The target is an ASCH domain-containing protein from flowering plants (Mesangiospermae), possibly a single domain of it: MHQPWASLLVHGIKRVEGRSWPSPITGRLWIHAASKVPDPDTIKAMEDFYREIYALNGITQIEFPDHYPVSRLLGCVEVVGCVRSQELVCWEDVPESVRLEGLTDFCWLCENPQKLVVPFEMRGYQGVYNLERRIYDGAVRGLSPIQGPLPVKFPLPDPRDPFSLKPGSLTFGSSKSAVQKNPKCYSSNSRGSSCSYSVFKERP

The starting binder is a nanobody, numbered sequentially along its chain: EVQLVESGGGLVQPGRSLTLSCAASGFTISNRPMGWYRQAPGKQRELVAAIVDDNIFYADSVKGRFTISRDNAKNSIYLQMNSLRPEDTALYYCAAEDDDDFDEYWGQGTQVTVSS

Co-folded model of the target and the binder:
Amino acid sequence: MHQPWASLLVHGIKRVEGRSWPSPITGRLWIHAASKVPDPDTIKAMEDFYREIYALNGITQIEFPDHYPVSRLLGCVEVVGCVRSQELVCWEDVPESVRLEGLTDFCWLCENPQKLVVPFEMRGYQGVYNLERRIYDGAVRGLSPIQGPLPVKFPLPDPRDPFSLKPGSLTFGSSKSAVQKNPKCYSSNSRGSSCSYSVFKERP
Amino acid sequence: EVQLVESGGGLVQPGRSLTLSCAASGFTISNRPMGWYRQAPGKQRELVAAIVDDNIFYADSVKGRFTISRDNAKNSIYLQMNSLRPEDTALYYCAAEDDDDFDEYWGQGTQVTVSS
């Protein structure tokens, strides 16, 4: 993950990871900061963006990271589900600041950020990241829970099924009430329902 | 320089089949998230199929008719489209994930038209 987004995620400031594909996992996702040095203007723009959206929830004091390290394992989050951006923007059960993070096709919903006390240098892999057992055991011991400015617990559509947060799984409330509060729920896209996706293993 | 080049589109009758190909250059496709999107005129683009790690995702609208596959030796992905319908008419794009998932690479697209 590129900076500044990698550090914003493990600090609990960023709570939604926008992707072009559904999440392949539910559970712990390790966050590795890519080698690309972030542009200072990009850092400022993203910090200003989070200041603006948190202000909509009455949060005016945000402690941003002191620095944005690269080529480091930073920590982890828990991916609890994945929804479409059209679903997230209409999801009145989550804070408005969270709904405004959903700018891409698939929104990976992240909870329980944990930061490594000492980030360590390692090479990143593409896609979902698995740690070797020895590295995993050492990294887990070095984790410290982080509480962001406004922690979010994403409600499950079926509380008995931890995998029930899938693209197309959210049902919107009464259309009139939702439309009046959020015009994006009334866009031309609301005529086409959010697509559901089936998942298969590539091969045994 | 990373490039994705789609091929195999065309005009076909309903119920027929097509195979789309996406050849990648400038990177190795192994273990990289990749997939097929489509966009019909006046509609939002939609993910049709993707390979993400060892998982394959299909839009429910194409499940059982379309098959995505990967050939690492040819550095290519494919979309086998069976039982084509007029609703499948769209510009089909290949996409691949960047090294650390910030940006995606996209092809220029290949047109698929299903009509009598």
């Amino acid at each position: 993950m590129h900076q500044p987004w990698a550090s914003l995620l493990v600090h609990g400031i960023k709570r939604v990871e926008g992707r072009s594909w559904p999440s392949p996992i539910t559970g712990r996702l390790w966050i590795h900061a890519a080698s690309k040095v972030p542009d200072p203007d990009t850092i400022k723009a993203m910090e200003d963006f989070y200041r603006e959206i948190y202000a909509l929830n009455g949060i005016t004091q945000i402690e941003f990271p002191d620095h944005y390290p690269v080529s480091r394992l930073l920590g982890c989050v828990e991916v609890v589900g994945c929804v479409r951006s059209q679903e997230l923007v209409c999801w009145e059960d989550v804070p408005e600041s969270v709904r405004l993070e959903g700018l891409t096709d698939f929104c990976w919903l992240c909870e329980n950020p944990q930061k490594l006390v000492v980030p360590f240098e390692m090479r990143g892999y593409q896609g979902v990241y698995n740690l070797e057992r020895r590295i995993y055991d050492g990294a887990v011991r070095g984790l410290s829970p982080i509480q962001g400015p406004l922690p979010v617990k994403f409600p499950l559509p079926d509380p008995r099924d931890p995998f029930s947060l899938k693209p197309g799984s959210l049902t919107f409330g009464s259309s009139k009430s939702a439309v009046q509060k959020n015009p994006k729920c009334y866009s031309s896209n609301s005529r086409g329902s959010s697509c559901s996706y089936s998942v298969f293993k590539e091969r045994p | 320089e990373v490039q994705l080049v789609e091929s195999g589109g065309g005009l076909v009758q309903p119920g027929r089949s097509l195979t789309l190909s996406c050849a990648a250059s400038g990177f190795t496709i192994s273990n990289r998230p990749m997939g097929w999107y489509r966009q019909a005129p006046g509609k939002q683009r939609e993910l049709v199929a993707a390979i993400v790690d060892d998982n394959i995702f299909y839009a429910d609208s194409v499940k059982g008719r379309f098959t995505i596959s990967r050939d690492n030796a040819k550095n290519s992905i494919y979309l086998q489209m069976n039982s084509l319908r007029p609703e499948d008419t769209a510009l089909y794009y290949c996409a691949a994930e960047d090294d650390d998932d910030f940006d995606e690479y996209w092809g220029q697209g290949t047109q698929v038209t299903v009509s009598s």

All structures and binding changes here are computed predictions, not measurements.

Which is predicted to bind more strongly, the starting design or a mutant with threonine in place of both Arg32, which hydrogen-bonds to the target's Gln126, and Val52, which rests against its Trp21 and Pro24? The starting design is predicted to be far stronger and remains the best design so far. The mutant cannot be placed reliably on the target, and neither mutation can be blamed alone.

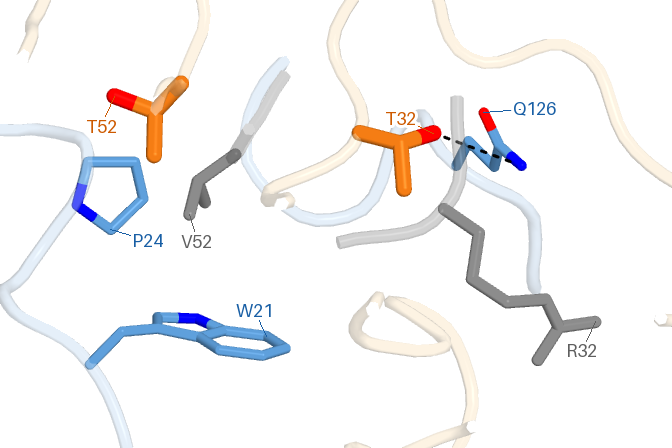
Threonine in place of Arg32 and Val52, with old side chains gray, new ones orange, and target Trp21, Pro24 and Gln126 blue. Each close-up shows one of several predicted models, with close polar atoms joined by dashes; only those that persist from model to model count as bonds in the text.

How would binding shift with tyrosine in place of Phe102, a CDR3 residue lying against the target's His2 and Trp5? It is predicted to weaken greatly, so phenylalanine stays. Tyrosine touches the same two residues, and little changes elsewhere. The added hydroxyl may be unwelcome, but the contacts do not explain so large a loss.

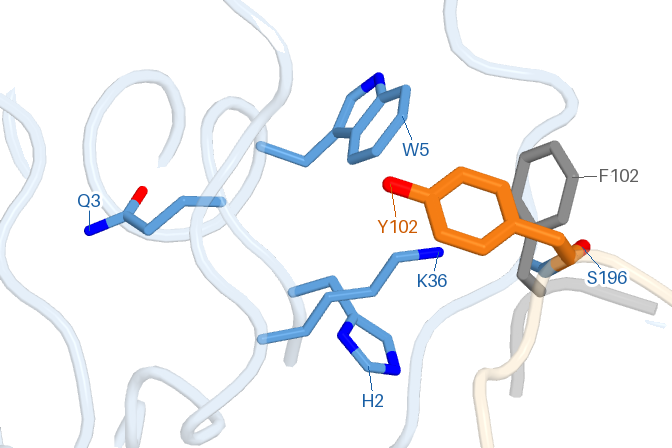
Tyrosine in place of Phe102, near target His2, Gln3 and Trp5.

Is predicted binding diminished by glycine in place of Asp53, which touches the target's Val128, together with tyrosine in place of Phe57, which covers its Pro22, Pro24 and Val199? Yes, it is expected to fall, and both CDR2 mutations are dropped. The binder shifts, Gly53 finds no lasting partner, and Tyr57 keeps only the target's Pro22. Poorer coverage of this nonpolar patch may contribute.

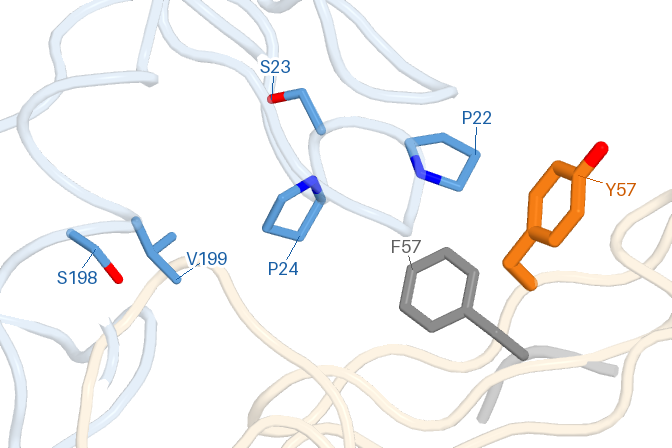
Tyrosine in place of Phe57, near target Pro22, Pro24 and Val199.

The binder's Val52 touches target Trp21 and Pro24, while its Ile56 lies against target Phe200 and Glu202 and pairs backbones with Phe200. With phenylalanine in place of Val52 and valine in place of Ile56, does computed binding match, exceed or fall short of the best design so far? It falls far short in the prediction, and neither mutation is kept. No dependable arrangement emerges. Crowding at position 52 or reduced packing at 56 could be responsible.

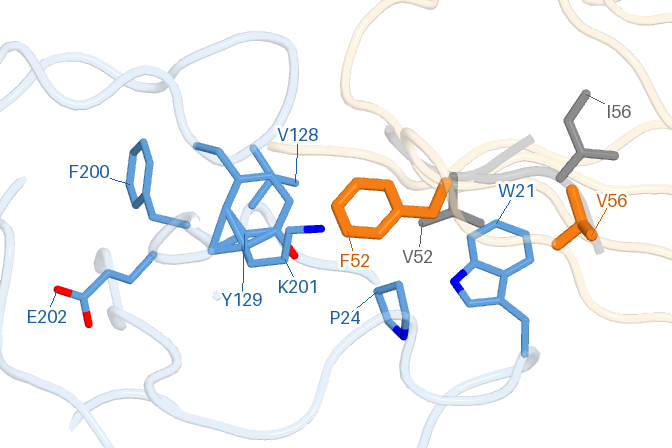
Phenylalanine in place of Val52 and valine in place of Ile56, near target Trp21, Pro24, Phe200 and Glu202.

Which is expected to bind more strongly, the best design so far or a mutant with glutamine in place of Asp99, a CDR3 residue that only grazes the target's Gln126? They are predicted to be about equal, so aspartate stays. Gln99 brushes the target's Tyr129, and the binder's Asp103 gains a hydrogen bond to target His2. The side chain at 99 probably contributes little.

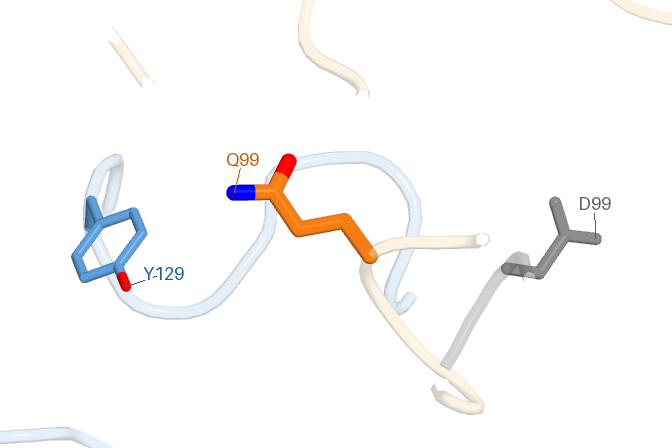
Glutamine in place of Asp99, near target Tyr129.

How would binding change with threonine in place of Ile56, beside the target's Phe200 and Glu202, and tyrosine in place of Phe102, beside its His2 and Trp5? It is expected to weaken sharply, and the pair is set aside. The modelled complex is too uncertain to show contacts. Tyr102 was already very costly alone, so this says little about Thr56.

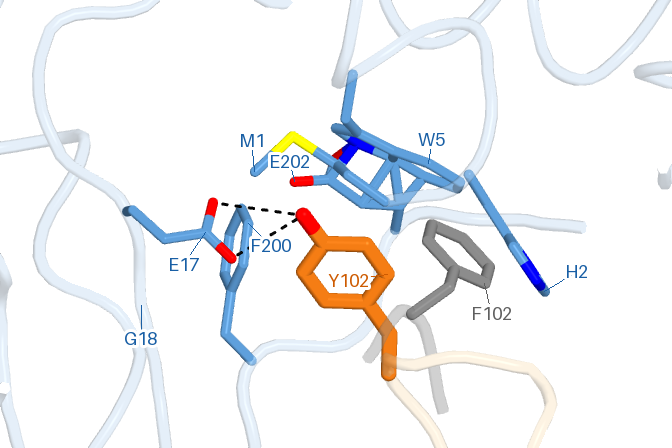
Tyrosine in place of Phe102, near target Met1, His2 and Trp5.

The target's Trp21 sits against the binder's Pro33 and only just reaches its Ala96. Does modelled binding suffer with tyrosine in place of Pro33 and asparagine in place of Ala96? Yes, the predicted loss is large, and both are discarded. The mutant has no reliable placement. Larger side chains may not fit around that tryptophan, or CDR1 may need proline's rigidity.

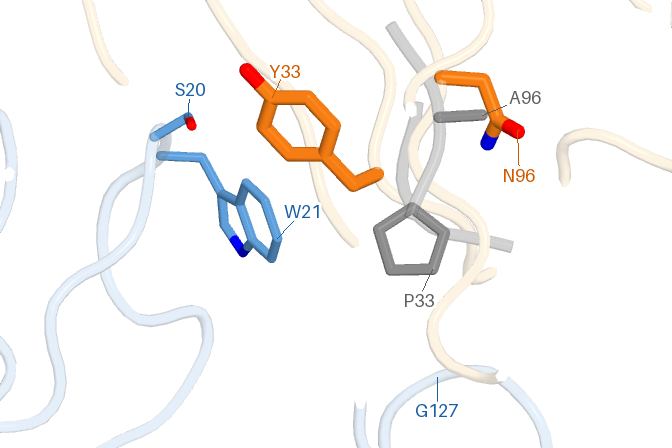
Tyrosine in place of Pro33 and asparagine in place of Ala96, near target Ser20, Trp21 and Gly127.

The binder's Phe57 covers target Pro22, Pro24 and Val199, and its Asp101 forms a salt bridge with target Arg19. With serine in place of Phe57 and glycine in place of Asp101, is computed binding retained, raised or lowered? It is predicted to be lowered, so neither is adopted. The binder shifts, with Ser57 just brushing target Pro22 and Gly101 skimming target Arg19 and Gln126. Losing the aromatic ring is a plausible cause, though glycine could also loosen CDR3.

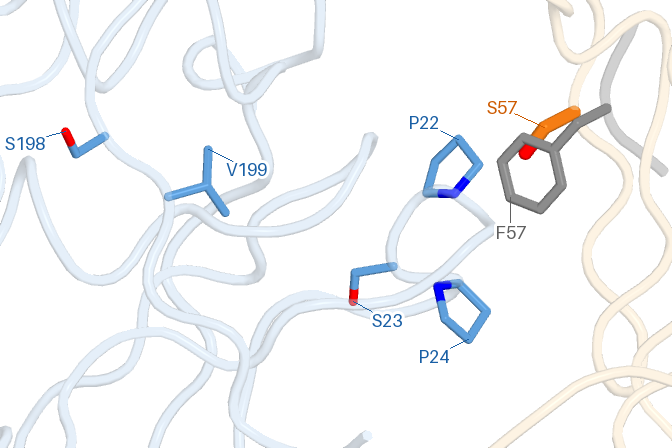
Serine in place of Phe57, near target Pro22, Pro24 and Val199.

Which has the stronger computed binding, the best design so far or a mutant with glycine in place of both Asp53, which touches target Val128, and Asp98, which grazes target Gln126? The best design so far is predicted to bind more strongly and stands. Gly53 has no stable contact, while Gly98 still grazes Gln126. The binder moves, and its Tyr37 and Arg45 lose their bonds to target Asp105. Two glycines may leave the loops too flexible.

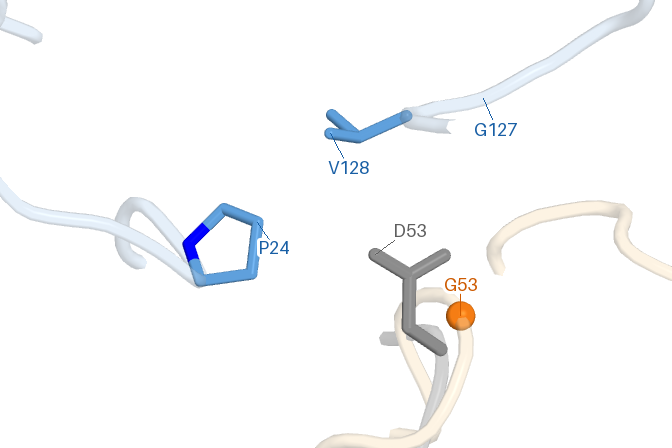
Glycine in place of Asp53, near target Pro24, Gly127 and Val128.

How would binding respond to threonine in place of Tyr58, which pairs backbones with the target's Ser198 and leans on its Phe200? It is predicted to drop steeply, so tyrosine stays. No trustworthy bound arrangement is found. Threonine can make the same backbone bonds, which suggests that the large ring against Phe200 is what matters.

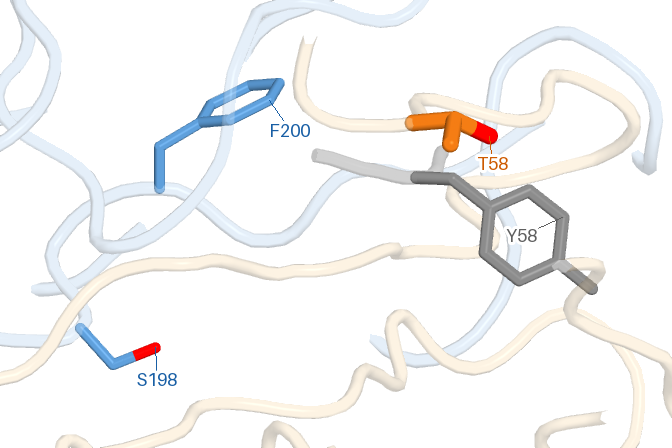
Threonine in place of Tyr58, near target Ser198 and Phe200.

Is computed binding diminished by aspartate in place of Ile56, which pairs backbones with the target's Phe200 and lies against both it and Glu202? Yes, severely in the prediction, and the mutation is rejected. Asp56 holds no steady contact, the binder shifts, and its Asp54 loses a backbone bond to Glu202. A negative charge probably sits badly between an aromatic ring and another acid.

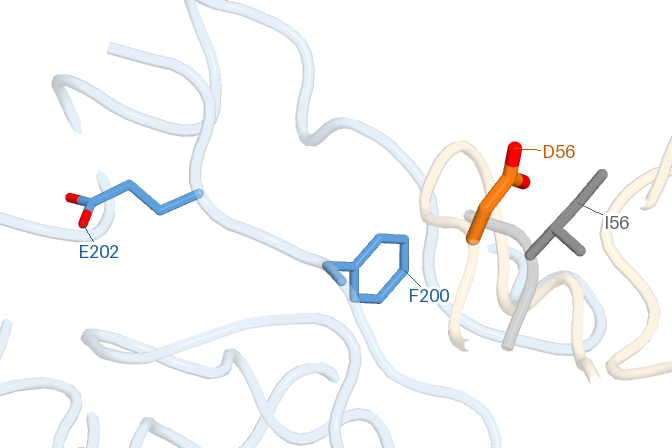
Aspartate in place of Ile56, near target Phe200 and Glu202.

With only threonine in place of Ile56, next to the same target Phe200 and Glu202, does the mutant match, exceed or fall short of the best design so far? Its computed binding falls far short, and isoleucine stays. The mutant's position on the target is uncertain. Threonine is uncharged and branched like isoleucine, so this result and the aspartate one together suggest a need for nonpolar bulk.

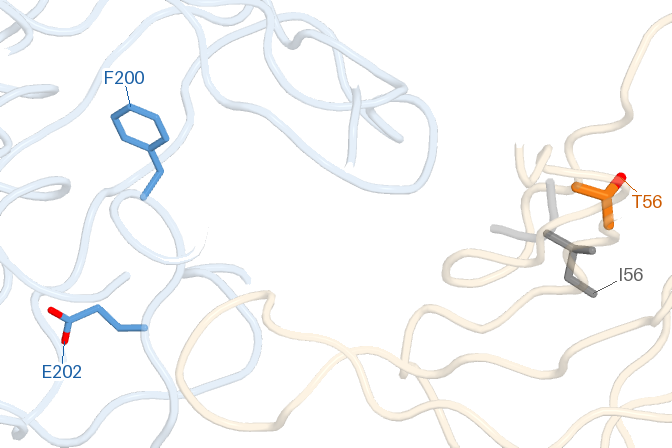
Threonine in place of Ile56, near target Phe200 and Glu202.

Which is predicted to bind more strongly, the best design so far or a mutant with tyrosine in place of Glu97, which forms a salt bridge with target Arg19 and a hydrogen bond with target Trp21? The prediction favors the best design so far by a wide margin, so glutamate remains. The mutant yields no dependable complex. Tyrosine removes the charge that complements Arg19, and its ring may also crowd the site.

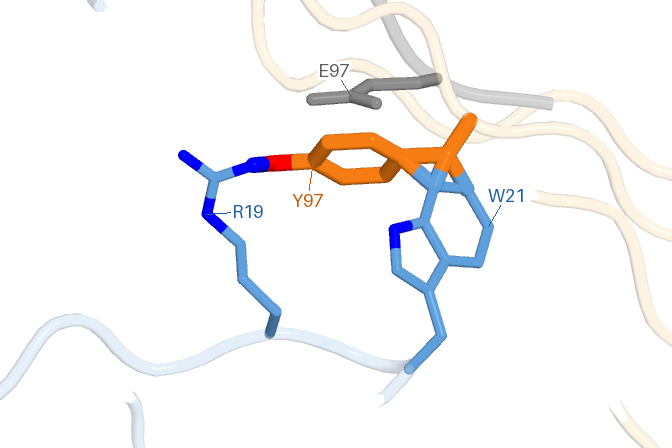
Tyrosine in place of Glu97, near target Arg19 and Trp21.

The binder's Asp54 forms a salt bridge with target Lys201 and pairs backbones with target Glu202. How would binding shift with threonine in place of Asp54 and serine in place of Phe57, the ring over target Pro22, Pro24 and Val199? It is expected to weaken greatly, and neither is carried forward. The mutant cannot be positioned with confidence. Both Ser57 mutants fare poorly, pointing to the ring's importance, although neither isolates it.

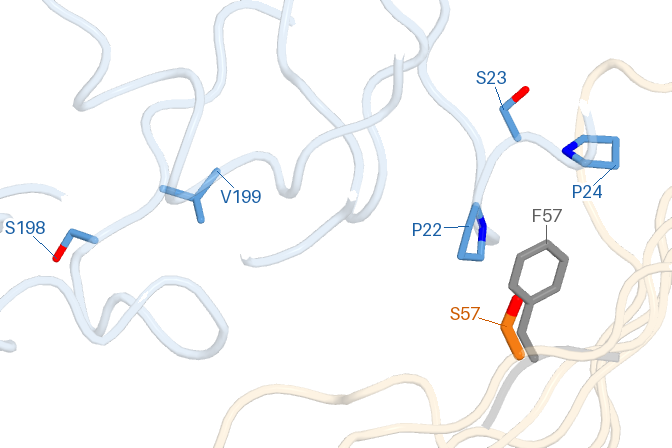
Serine in place of Phe57, near target Pro22, Pro24 and Val199.

Is modelled binding diminished by lysine in place of Arg32, which hydrogen-bonds to target Gln126, together with asparagine in place of Asp101, the salt-bridge partner of target Arg19? No, predicted binding is enhanced, and this mutant replaces the starting design as the best design so far. Lys32 only grazes Gln126, while Asn101 settles against target His2. The binder's Asp100, Phe102 and Asp103 gain hydrogen bonds to target Tyr125, Arg19 and His2 respectively, though two framework salt bridges are lost. A better-seated CDR3 may explain the gain, but this pair alone cannot show which mutation is responsible.

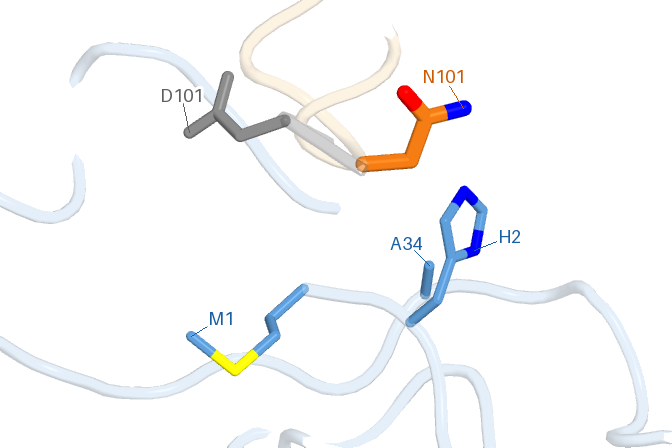
Asparagine in place of Asp101, near target Met1, His2 and Ala34.

With threonine in place of Asp103, which now touches and hydrogen-bonds to the target's His2, does computed binding match, exceed or fall short of the best design so far? It is predicted to fall far short, so aspartate stays. Thr103 has no lasting contact, and the binder's Asp100 loses its bond to the backbone of target Tyr125. The aspartate probably helps hold this arrangement of CDR3.

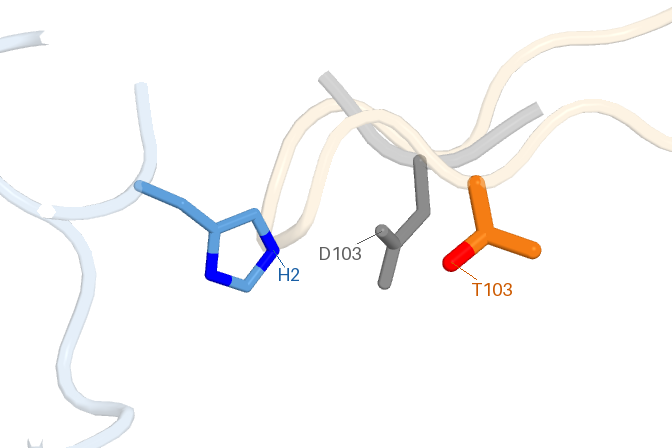
Threonine in place of Asp103, near target His2.

Which is expected to bind more strongly, the best design so far or a mutant with arginine back in place of Lys32, which scarcely reaches target Gln126? The mutant is predicted to be stronger and is kept. Arg32 lies against Gln126, and the binder's Tyr37, Asp53 and Asp99 gain hydrogen bonds to target Asp105, Val128 and Gln126 respectively, while bonds to target Lys201 are lost. Arginine's broad, flat tip may suit Gln126 better, and the earlier gain can now be traced to Asn101.

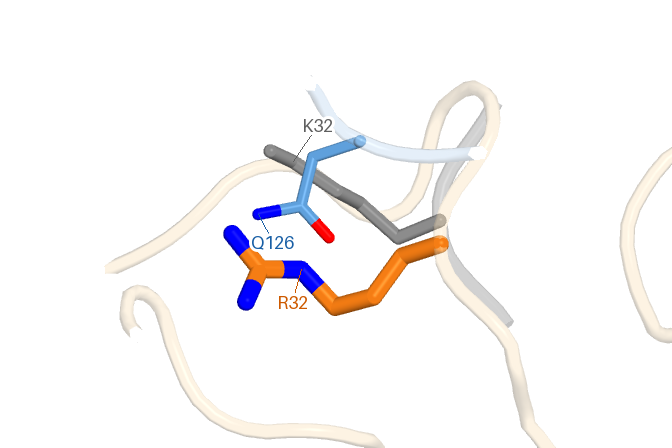
Arginine in place of Lys32, near target Gln126.

The best design overall, predicted to bind better than the start, differs from it only by asparagine in place of Asp101: EVQLVESGGGLVQPGRSLTLSCAASGFTISNRPMGWYRQAPGKQRELVAAIVDDNIFYADSVKGRFTISRDNAKNSIYLQMNSLRPEDTALYYCAAEDDDNFDEYWGQGTQVTVSS

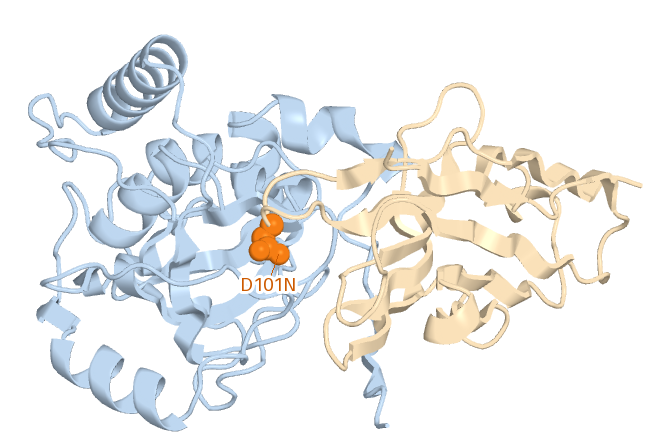
The final complex, with the target pale blue, the binder pale orange and the Asn101 side chain as orange spheres.

The predictions favor a binder whose CDR2 runs backbone to backbone along the target's Ser198 to Glu202 and carries large, mostly nonpolar side chains: isoleucine at 56, tyrosine at 58 against target Phe200, and probably phenylalanine at 57 over target Pro22, Pro24 and Val199. Around target Trp21, the binder's compact Pro33 and Val52 appear worth keeping, though the evidence comes only from paired mutations. At binder position 32, arginine is preferred to lysine.

In CDR3, the predictions favor acidic Glu97 facing target Arg19, Phe102 without a hydroxyl against target His2 and Trp5, aspartate at 103, and neutral asparagine at 101, even at the price of a salt bridge. They argue against small polar residues at 56 and 58, an aromatic ring at 97 and, less certainly, new glycines in the binding loops.